Student: I'd like to start with the patch of the target this binder covers. The target is a hydrophobic surface binding protein from Marasmiaceae, possibly just one domain of it, and the binder is a 68-residue minibinder. Here are the two sequences I have.
Target: MAPVTSFLVSLLVASQAAFTSAAPFEKRTVEQVKADIATISSQVATLNKNIQAFPNSGGSISGALAIHSGAITLANSISKGTADVKNTTGVSSSDAQSILQSVQGFEPTIKSALDGIAAKKPAFDAMPIGGISKLAKQDLATLGNNTSAFAQQLVNSAPTNMKSTAQSIANDINAAFAKAQAVYANV
Starting binder: QEEIEQLMETIDILLEIFKKLMKKFKKSPGEDEDERKELIEELRALRKMLRKQIKKAIKIMKKEFKDQ

The predicted pose of the binder on its target:
């Protein structure tokens, strides 16, 4: 009787602890992936807005750090999204389609941000304090690596009939990063 | 492994900017209160960012040590 009673109490305590801590082998759900993608989409939009708002002359360190902070926050969210995609199983064809369509939906905003950061290089170089272009180059490298890994994970996890669509998204995004990175090549 | 290398490069770049800004602050005339106030706010923002990035680096290194 005591072992069974202690076991039931342990189950109740463990269930409450599960609400307050992450288990290292916990499965991920499609809803977590969808939430990750929504977070990434929102962060890309905010980052794009901050890049476009950075003045072509007279830009501040605070404005440059807001762009950098947005890049780091986005890089972290992309890394989390990659892990959650990798650890999600049992995805229906309709959910896989919805996820890929969501990524396609914010792809133009990714391109706008990348074109914007490339166009703002002269604005960064015009600042009296040097080093902002180096920071942007490093942020492009980090985001490029994390986004490439995320896109590859979408390909790996996609159903067979959707892998070519996922690969096309990956190729297009990687090409957009390469274009922006080329602008910073000599920094 | 690659994550920590990229993070350390970011920290190095931020430290270089911080050092340049500290040099400018130390050379700033005491009479230009608006310039000094702007420099203080910029130094505070950089320090906050550096602390955030250094904390992340420490967390990654602690995780790697634990997984040995």
């Amino acid at each position: 009787m005591a072992p069974v009673t202690s076991f039931l109490v342990s189950l109740l305590v463990a269930s409450q602890a599960a609400f307050t801590s992450a288990a290292p082998f916990e499965k991920r759900t499609v809803e977590q992936v969808k939430a990750d993608i929504a977070t990434i989409s929102s962060q890309v939009a905010t980052l794009n807005k901050n890049i476009q708002a950075f003045p072509n002359s007279g830009g501040s360190i605070s404005g440059a750090l807001a762009i950098h902070s947005g890049a780091i926050t986005l890089a972290n969210s992309i890394s989390k999204g990659t892990a959650d995609v990798k650890n999600t199983t049992g995805v229906s064809s309709s959910d896989a389609q919805s996820i890929l369509q969501s990524v396609q939906g914010f792809e133009p905003t990714i391109k706008s941000a990348l074109d914007g950061i490339a166009a703002k290089k002269p604005a960064f170089d015009a600042m009296p304090i040097g080093g902002i272009s180096k920071l942007a180059k490093q942020d492009l490298a980090t985001l490029g690596n994390n986004t490439s890994a995320f896109a590859q994970q979408l390909v790996n996890s996609a159903p067979t009939n959707m892998k070519s669509t996922a690969q096309s998204i990956a190729n297009d995004i990687n090409a957009a990063f390469a274009k922006a990175q080329a602008v910073y090549a000599n920094v | 492994q690659e994550e920590i290398e990229q993070l350390m490069e970011t920290i190095d770049i931020l430290l270089e900017i911080f050092k340049k800004l500290m040099k400018k602050f130390k050379k700033s005339p005491g009479e230009d209160e608006d310039e000094r106030k702007e420099l203080i706010e910029e130094l505070r923002a950089l320090r906050k960012m550096l602390r955030k990035q250094i904390k992340k680096a420490i967390k990654i290194m602690k995780k790697e040590f634990k997984d040995q």

Tutor: The patch has two halves. One is a helix running from I61 through L65, H68 and S69 to N76. The other is a loop, P128 to G131, leading into a helix with I132, K134, L135, Q138, T142 and N145. It is mixed ground: greasy spots at I61, L65, I129 and L135, with polar residues around them and a positive charge at K134. The binder's helix 1 lies mainly along the second half, with I13, L14 and I17 near L135 and G131, and L21 reaching I61 and I129. Its helix 2 covers the first half, with L46 on L65 and M49 on H68 and S69. The structures are computed, and so are the verdicts on binding, which rest on how the modelled interfaces score; nothing has been measured, so real binding is unknown.

Student: The first candidate carries E9T and Q53D. What do these mutations do?

Tutor: Together they are predicted to improve binding, so this candidate becomes the parent. E9, on helix 1, rests against the target's Q138, and T9 still does. Q53, on helix 2, only grazes H68 and I72, and D53 has no lasting contact. The binder shifts a little, and M49 trades S69 for L65. That swap gives a greasy side chain a greasy partner, which may help, but the contacts don't show which mutation matters.

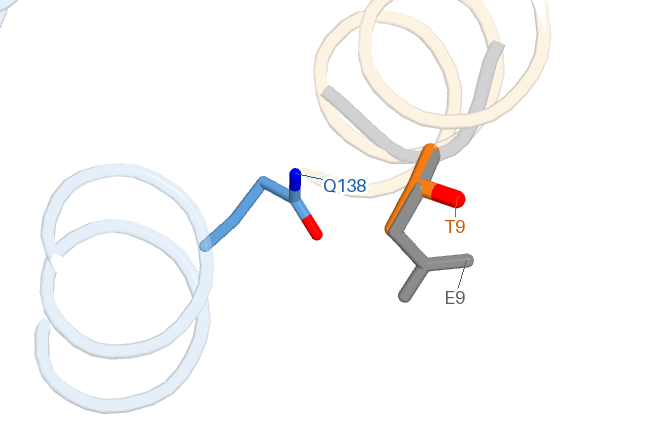
E9T beside the target's Q138, with the old side chain in gray, the new one in orange and the target in blue. These views use one predicted model apiece and draw its polar contacts as dashes; some don't hold up in repeat predictions, and the text doesn't count them.

Student: Next, Q6Y on helix 1 with A45W on helix 2?

Tutor: The pair is predicted to impair binding badly, and the parent stays. In the parent, Q6 packs against T142 and A45 just brushes L65. With both mutations, the model finds no placement it can trust, so there are no new contacts to read. Both swaps add a large aromatic ring, and crowding is a plausible inference, but the two can't be separated.

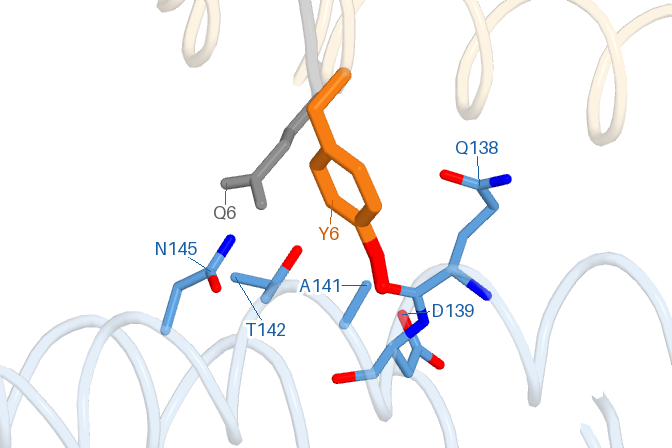
Q6Y near the target's Q138, A141, T142 and N145.

Student: What about L15Y and F18G, both on helix 1?

Tutor: This candidate is expected to be a weaker binder than the parent, which is kept. Neither position has a lasting contact with the target, before or after. The binder shifts, and M49 gains S69, yet that doesn't rescue it. Glycine tends to loosen a helix, so F18G may cost the binder some rigidity, though L15Y could equally be involved.

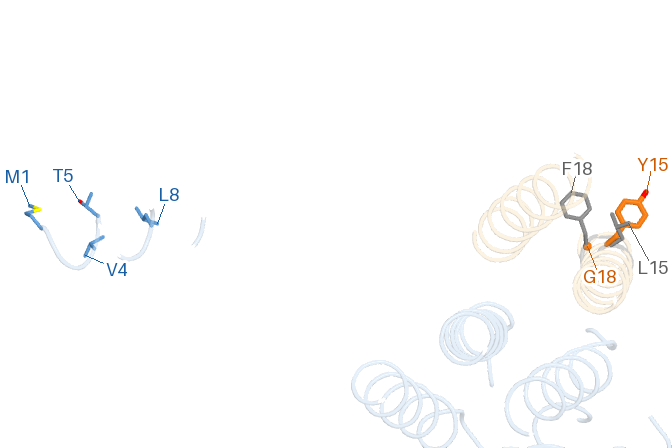
L15Y and F18G, with the target's M1, V4, T5 and L8.

Student: Then three at once: Q6N, R36F and L43A.

Tutor: A large predicted loss, so the parent doesn't change. N6 gives up packing on T142 for a hydrogen bond to Q138, which looks like a fair trade. R36 and L43, on helix 2, don't touch the target in either version. The visible contacts therefore don't explain the drop; it may come from changes within the binder itself.

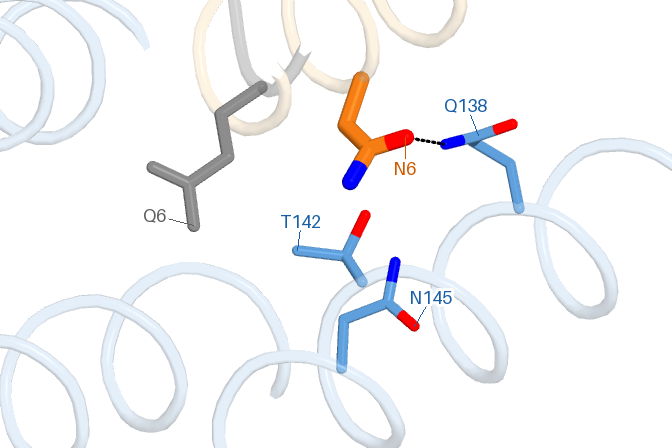
Q6N near the target's Q138, T142 and N145.

Student: Q6N comes back here, now with T10Q and K20N. How does that candidate do?

Tutor: It is predicted to bind about as well as the parent, which is retained. N6 merely grazes Q138. Q10 packs on H68 and I72, where T10 made only light contact. N20 stays on I129, as K20 did, and adds a hydrogen bond to the backbone of G130. Nearby, E16 forms a salt bridge with K134, but E2 loses its hydrogen bond to N145. Gains and losses may simply cancel. It also suggests that Q6N need not be ruinous.

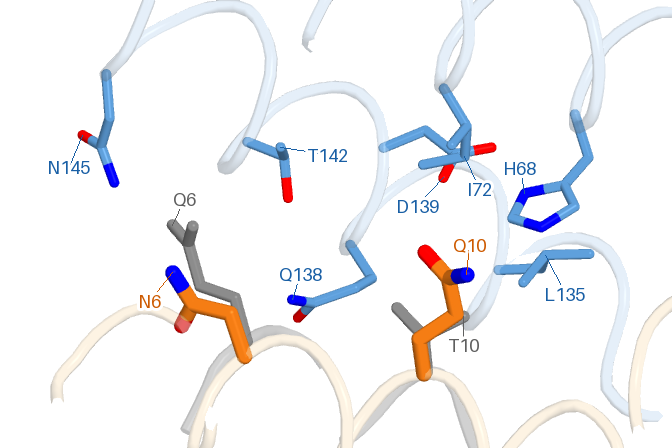
T10Q and Q6N around the target's H68, I72, L135, Q138 and T142.

Student: Now L14Y on helix 1, with E64Q on helix 2.

Tutor: It is predicted to destabilize the complex severely, and the parent holds. L14 sits on L135. Y14 keeps that contact and adds packing and a hydrogen bond at H68, so locally it looks richer. But the binder moves: E2 loses N145, and both T9 and I13 lose Q138. Tyrosine is bulkier than leucine, so it may be pushing the helix out of place. E64 touches nothing on the target, nor does Q64.

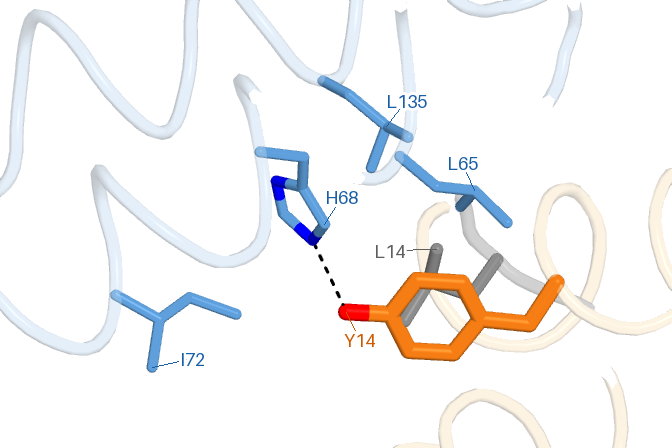
L14Y among the target's L65, H68, I72 and L135.

Student: The same position again, as L14V, joined by E42F and D67K?

Tutor: Another large predicted loss; the parent is unchanged. L14 packs on L135 and E42 on I61, while D67 makes no contact. No trustworthy placement emerges for the changed binder, so its contacts can't be compared. Valine is smaller than leucine and might fill the spot by L135 less well, but E42F and D67K are also suspects.

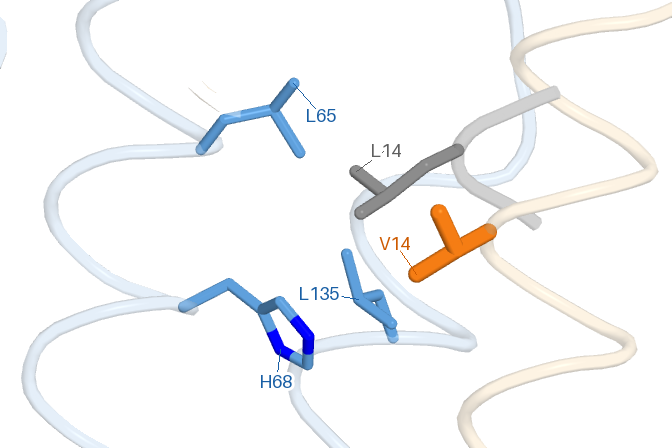
L14V near the target's L65, H68 and L135.

Student: And E38A with L46V, both on helix 2?

Tutor: Predicted binding hardly moves, and the parent is kept. E38 only skims S60, and A38 loses even that. L46 packs on L65, whereas the shorter V46 just grazes L65 and I61. In the shifted pose, M49 gains S69, K52 hydrogen-bonds to S69 and D53 to H68. Those new contacts may make up for the weaker packing.

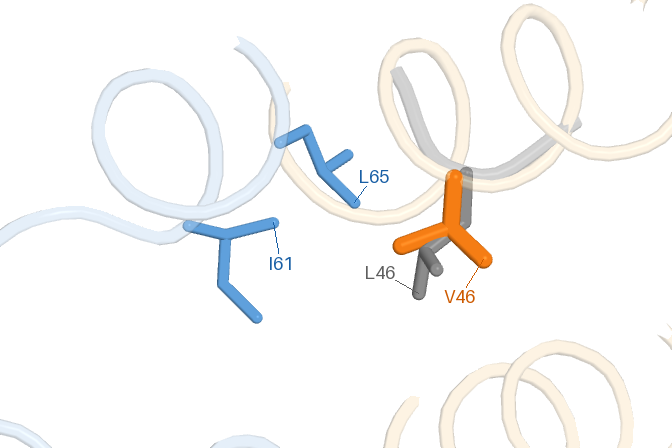
L46V beside the target's I61 and L65.

Student: K20R on helix 1 and E64H on helix 2 come next.

Tutor: No real change in predicted binding, so the parent remains. K20 packs on I129. R20 does too, and adds G130, with a hydrogen bond to that residue's backbone. It also sits close to the target's K134, and the repulsion between two positive charges may offset what it gains. Position 64 is still clear of the target.

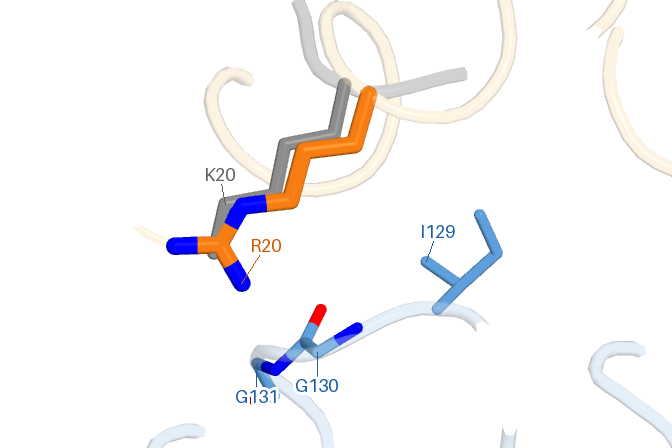
K20R at the target's I129, G130 and G131.

Student: What happens with Q1S, Q6G and K63F?

Tutor: This candidate is expected to match the parent, which isn't replaced. Q6 packs on T142, while G6, with no side chain to offer, barely meets Q138. I13 also loses its contact with Q138. Positions 1 and 63 don't touch the target either way. Position 6 may simply contribute little, since removing its side chain here costs nothing visible.

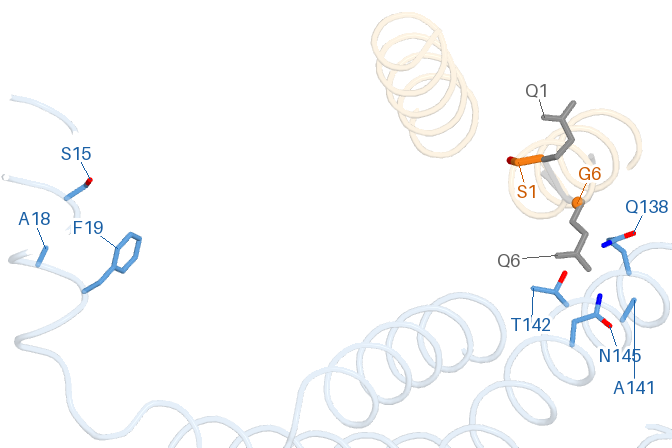
Q6G and Q1S, with the target's Q138, A141, T142 and N145 among the residues drawn.

Student: Q6N once more, this time beside I17V on helix 1.

Tutor: Binding is predicted to be much weaker, and the parent stands. I17 packs on G131 in the parent; the new model settles on no reliable pose, so V17 can't be read. Q6N was part of a neutral candidate earlier, which turns suspicion towards I17V. Valine is slightly smaller than isoleucine and may leave a gap, but that is only an inference.

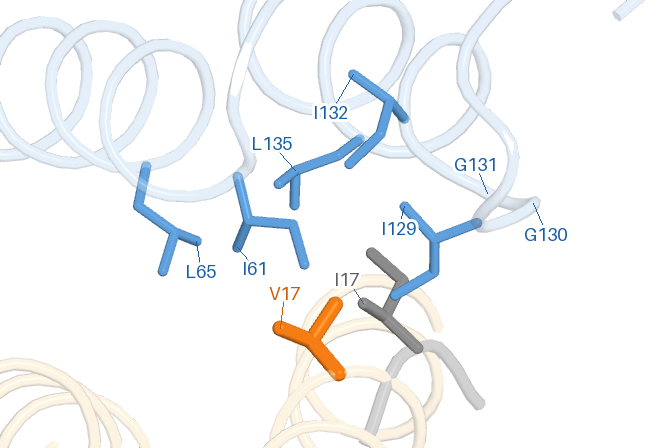
I17V near the target's I129, G131, I132 and L135.

Student: L14Q with M49W?

Tutor: The complex is predicted to be strongly destabilized, so the parent is kept. Q14 swaps packing on L135 for a hydrogen bond to H68. W49 leaves L65 for S69 and I72. I17 does gain L135, and E42 a hydrogen bond to the backbone of S62. Even so, a polar side chain now stands where leucine met leucine, a likely cost, with the bulky W49 as a second candidate for blame.

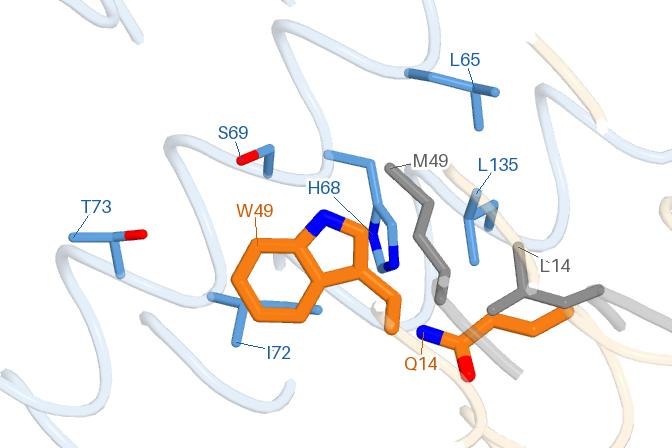
M49W and L14Q around the target's L65, H68, S69, I72 and L135.

Student: Now Q6N, M8Q and R36F together.

Tutor: Predicted binding falls sharply, and the parent is retained. Q6 is the only one of the three that touches the target in the parent, at T142. No dependable pose comes out, so the contacts can't explain the loss. R36F also appeared in the earlier candidate with L43A that did badly, which makes it worth suspecting, though not proven.

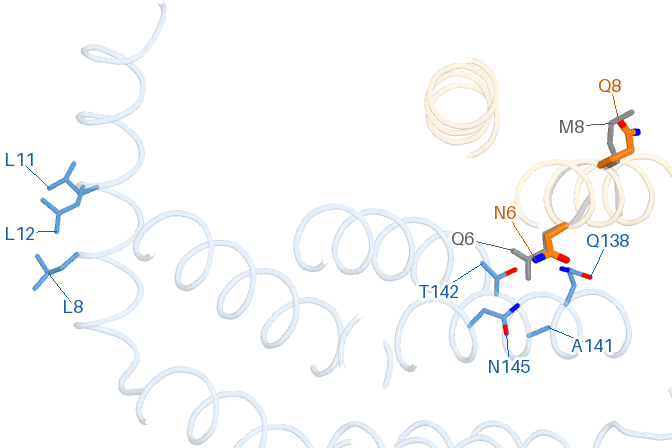
Q6N and M8Q, with the target's L8, L11, Q138, T142 and N145 among the residues drawn.

Student: And K20G on helix 1, with A45M and I58V on helix 2?

Tutor: A predicted gain, and this candidate becomes the new parent. K20 packs on I129, while G20 only brushes it. A45 just touches L65, whereas M45 packs on both L65 and S62. I58 and V58 stay off the target. Elsewhere, E16 forms a salt bridge with K134 and I17 reaches I132. The longer, greasy methionine beside L65 is a reasonable explanation, but the three mutations came together.

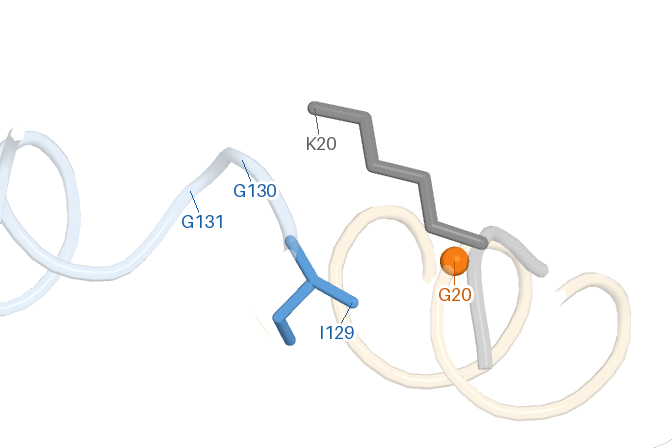
K20G at the target's I129, G130 and G131.

Student: On that parent, what do K24Q, M45D and L46E do?

Tutor: They are predicted to impair binding severely, so the parent stays. K24 merely skims P128, but M45 packs on S62 and L65, and L46 on L65. The changed binder has no pose worth reading. Two acidic side chains replace two greasy ones next to L65, and charge there is probably unfavorable.

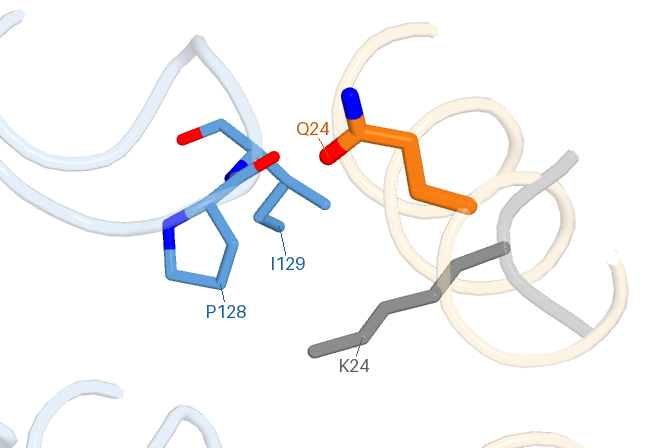
K24Q near the target's P128 and I129.

Student: E2Q on helix 1 and E42N on helix 2?

Tutor: Predicted binding stays level, and the parent is not replaced. E2 hydrogen-bonds to N145, which Q2 only grazes. E42 packs on I61 and S62 and hydrogen-bonds to their backbone; N42 keeps just the packing on I61. M45 loses S62 as well. These polar contacts may add little, since several vanish without a visible penalty.

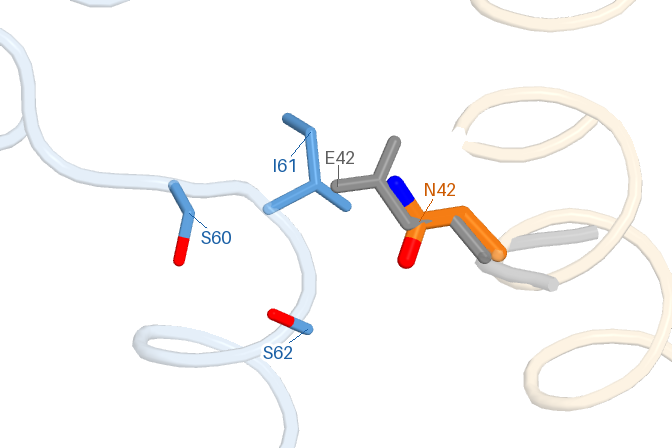
E42N beside the target's S60, I61 and S62.

Student: Finally, G20N with L21I, both on helix 1.

Tutor: It comes out as roughly the parent's equal, so the parent is kept. N20 packs on I129 and hydrogen-bonds to the backbone of G130, where G20 hardly touched. L21 packs on I61 and I129, while I21 holds only I61. K24 picks up I129, but I17 drops I132. The two greasy side chains are alike in size, which may be why the swap is tolerated.

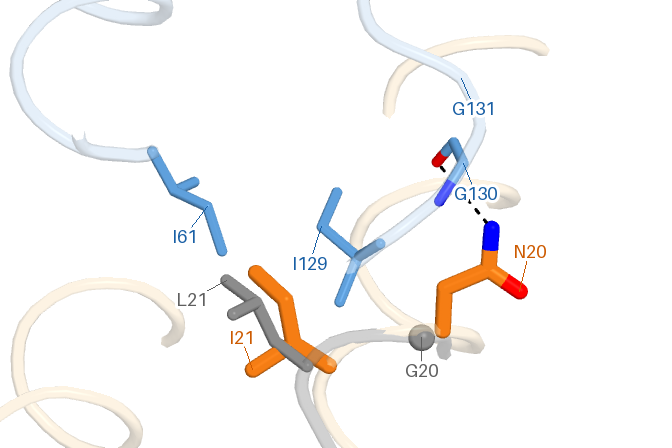
L21I and G20N at the target's I61, I129, G130 and G131.

Student: So which design ends up best?

Tutor: The parent from the K20G, A45M and I58V candidate, which also carries E9T and Q53D. It is predicted to be a far stronger binder than the starting design.
Final binder: QEEIEQLMTTIDILLEIFKGLMKKFKKSPGEDEDERKELIEELRMLRKMLRKDIKKAVKIMKKEFKDQ

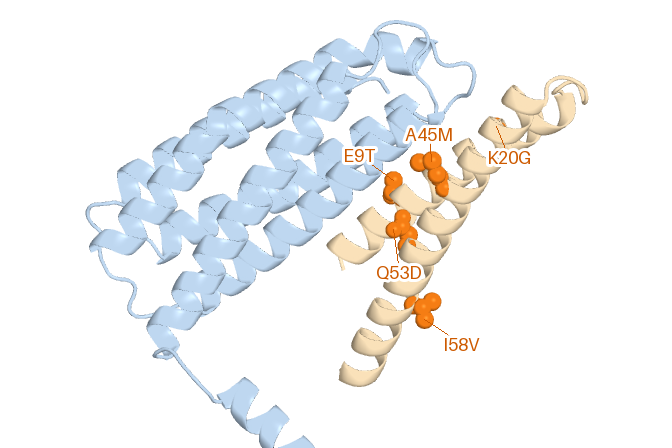
The whole final complex, target in pale blue and binder in pale orange, with the side chains that differ from the start as orange spheres.

Student: What does this target want from a binder, then?

Tutor: The predictions favor a greasy core on both helices. On helix 1, keep L14 against L135: tyrosine, valine and glutamine there all came with large predicted losses, though always with partner mutations. I13 and I17 belong to the same strip, and I17V is suspect. L21 can apparently become isoleucine.

On helix 2, M45, L46 and M49 gather around L65. Methionine at 45 came with a gain, while tryptophan and aspartate there came with large losses. At 46, valine seems tolerable, but glutamate was part of a failure. M49W was too.

Around that core, the polar positions are more forgiving. Position 6 accepts asparagine or glycine in some combinations, and position 20 accepts lysine, arginine, asparagine or glycine. E42N is tolerated, but E42F appeared in a poor candidate. An acidic E16 suits K134, although that salt bridge also formed in a candidate that was no better.

What to avoid is charge beside L65, polar or oversized side chains at position 14, and casual changes away from the interface: R36F appeared in two poor candidates without touching the target. No mutation was tried alone, so these remain leads, not rules.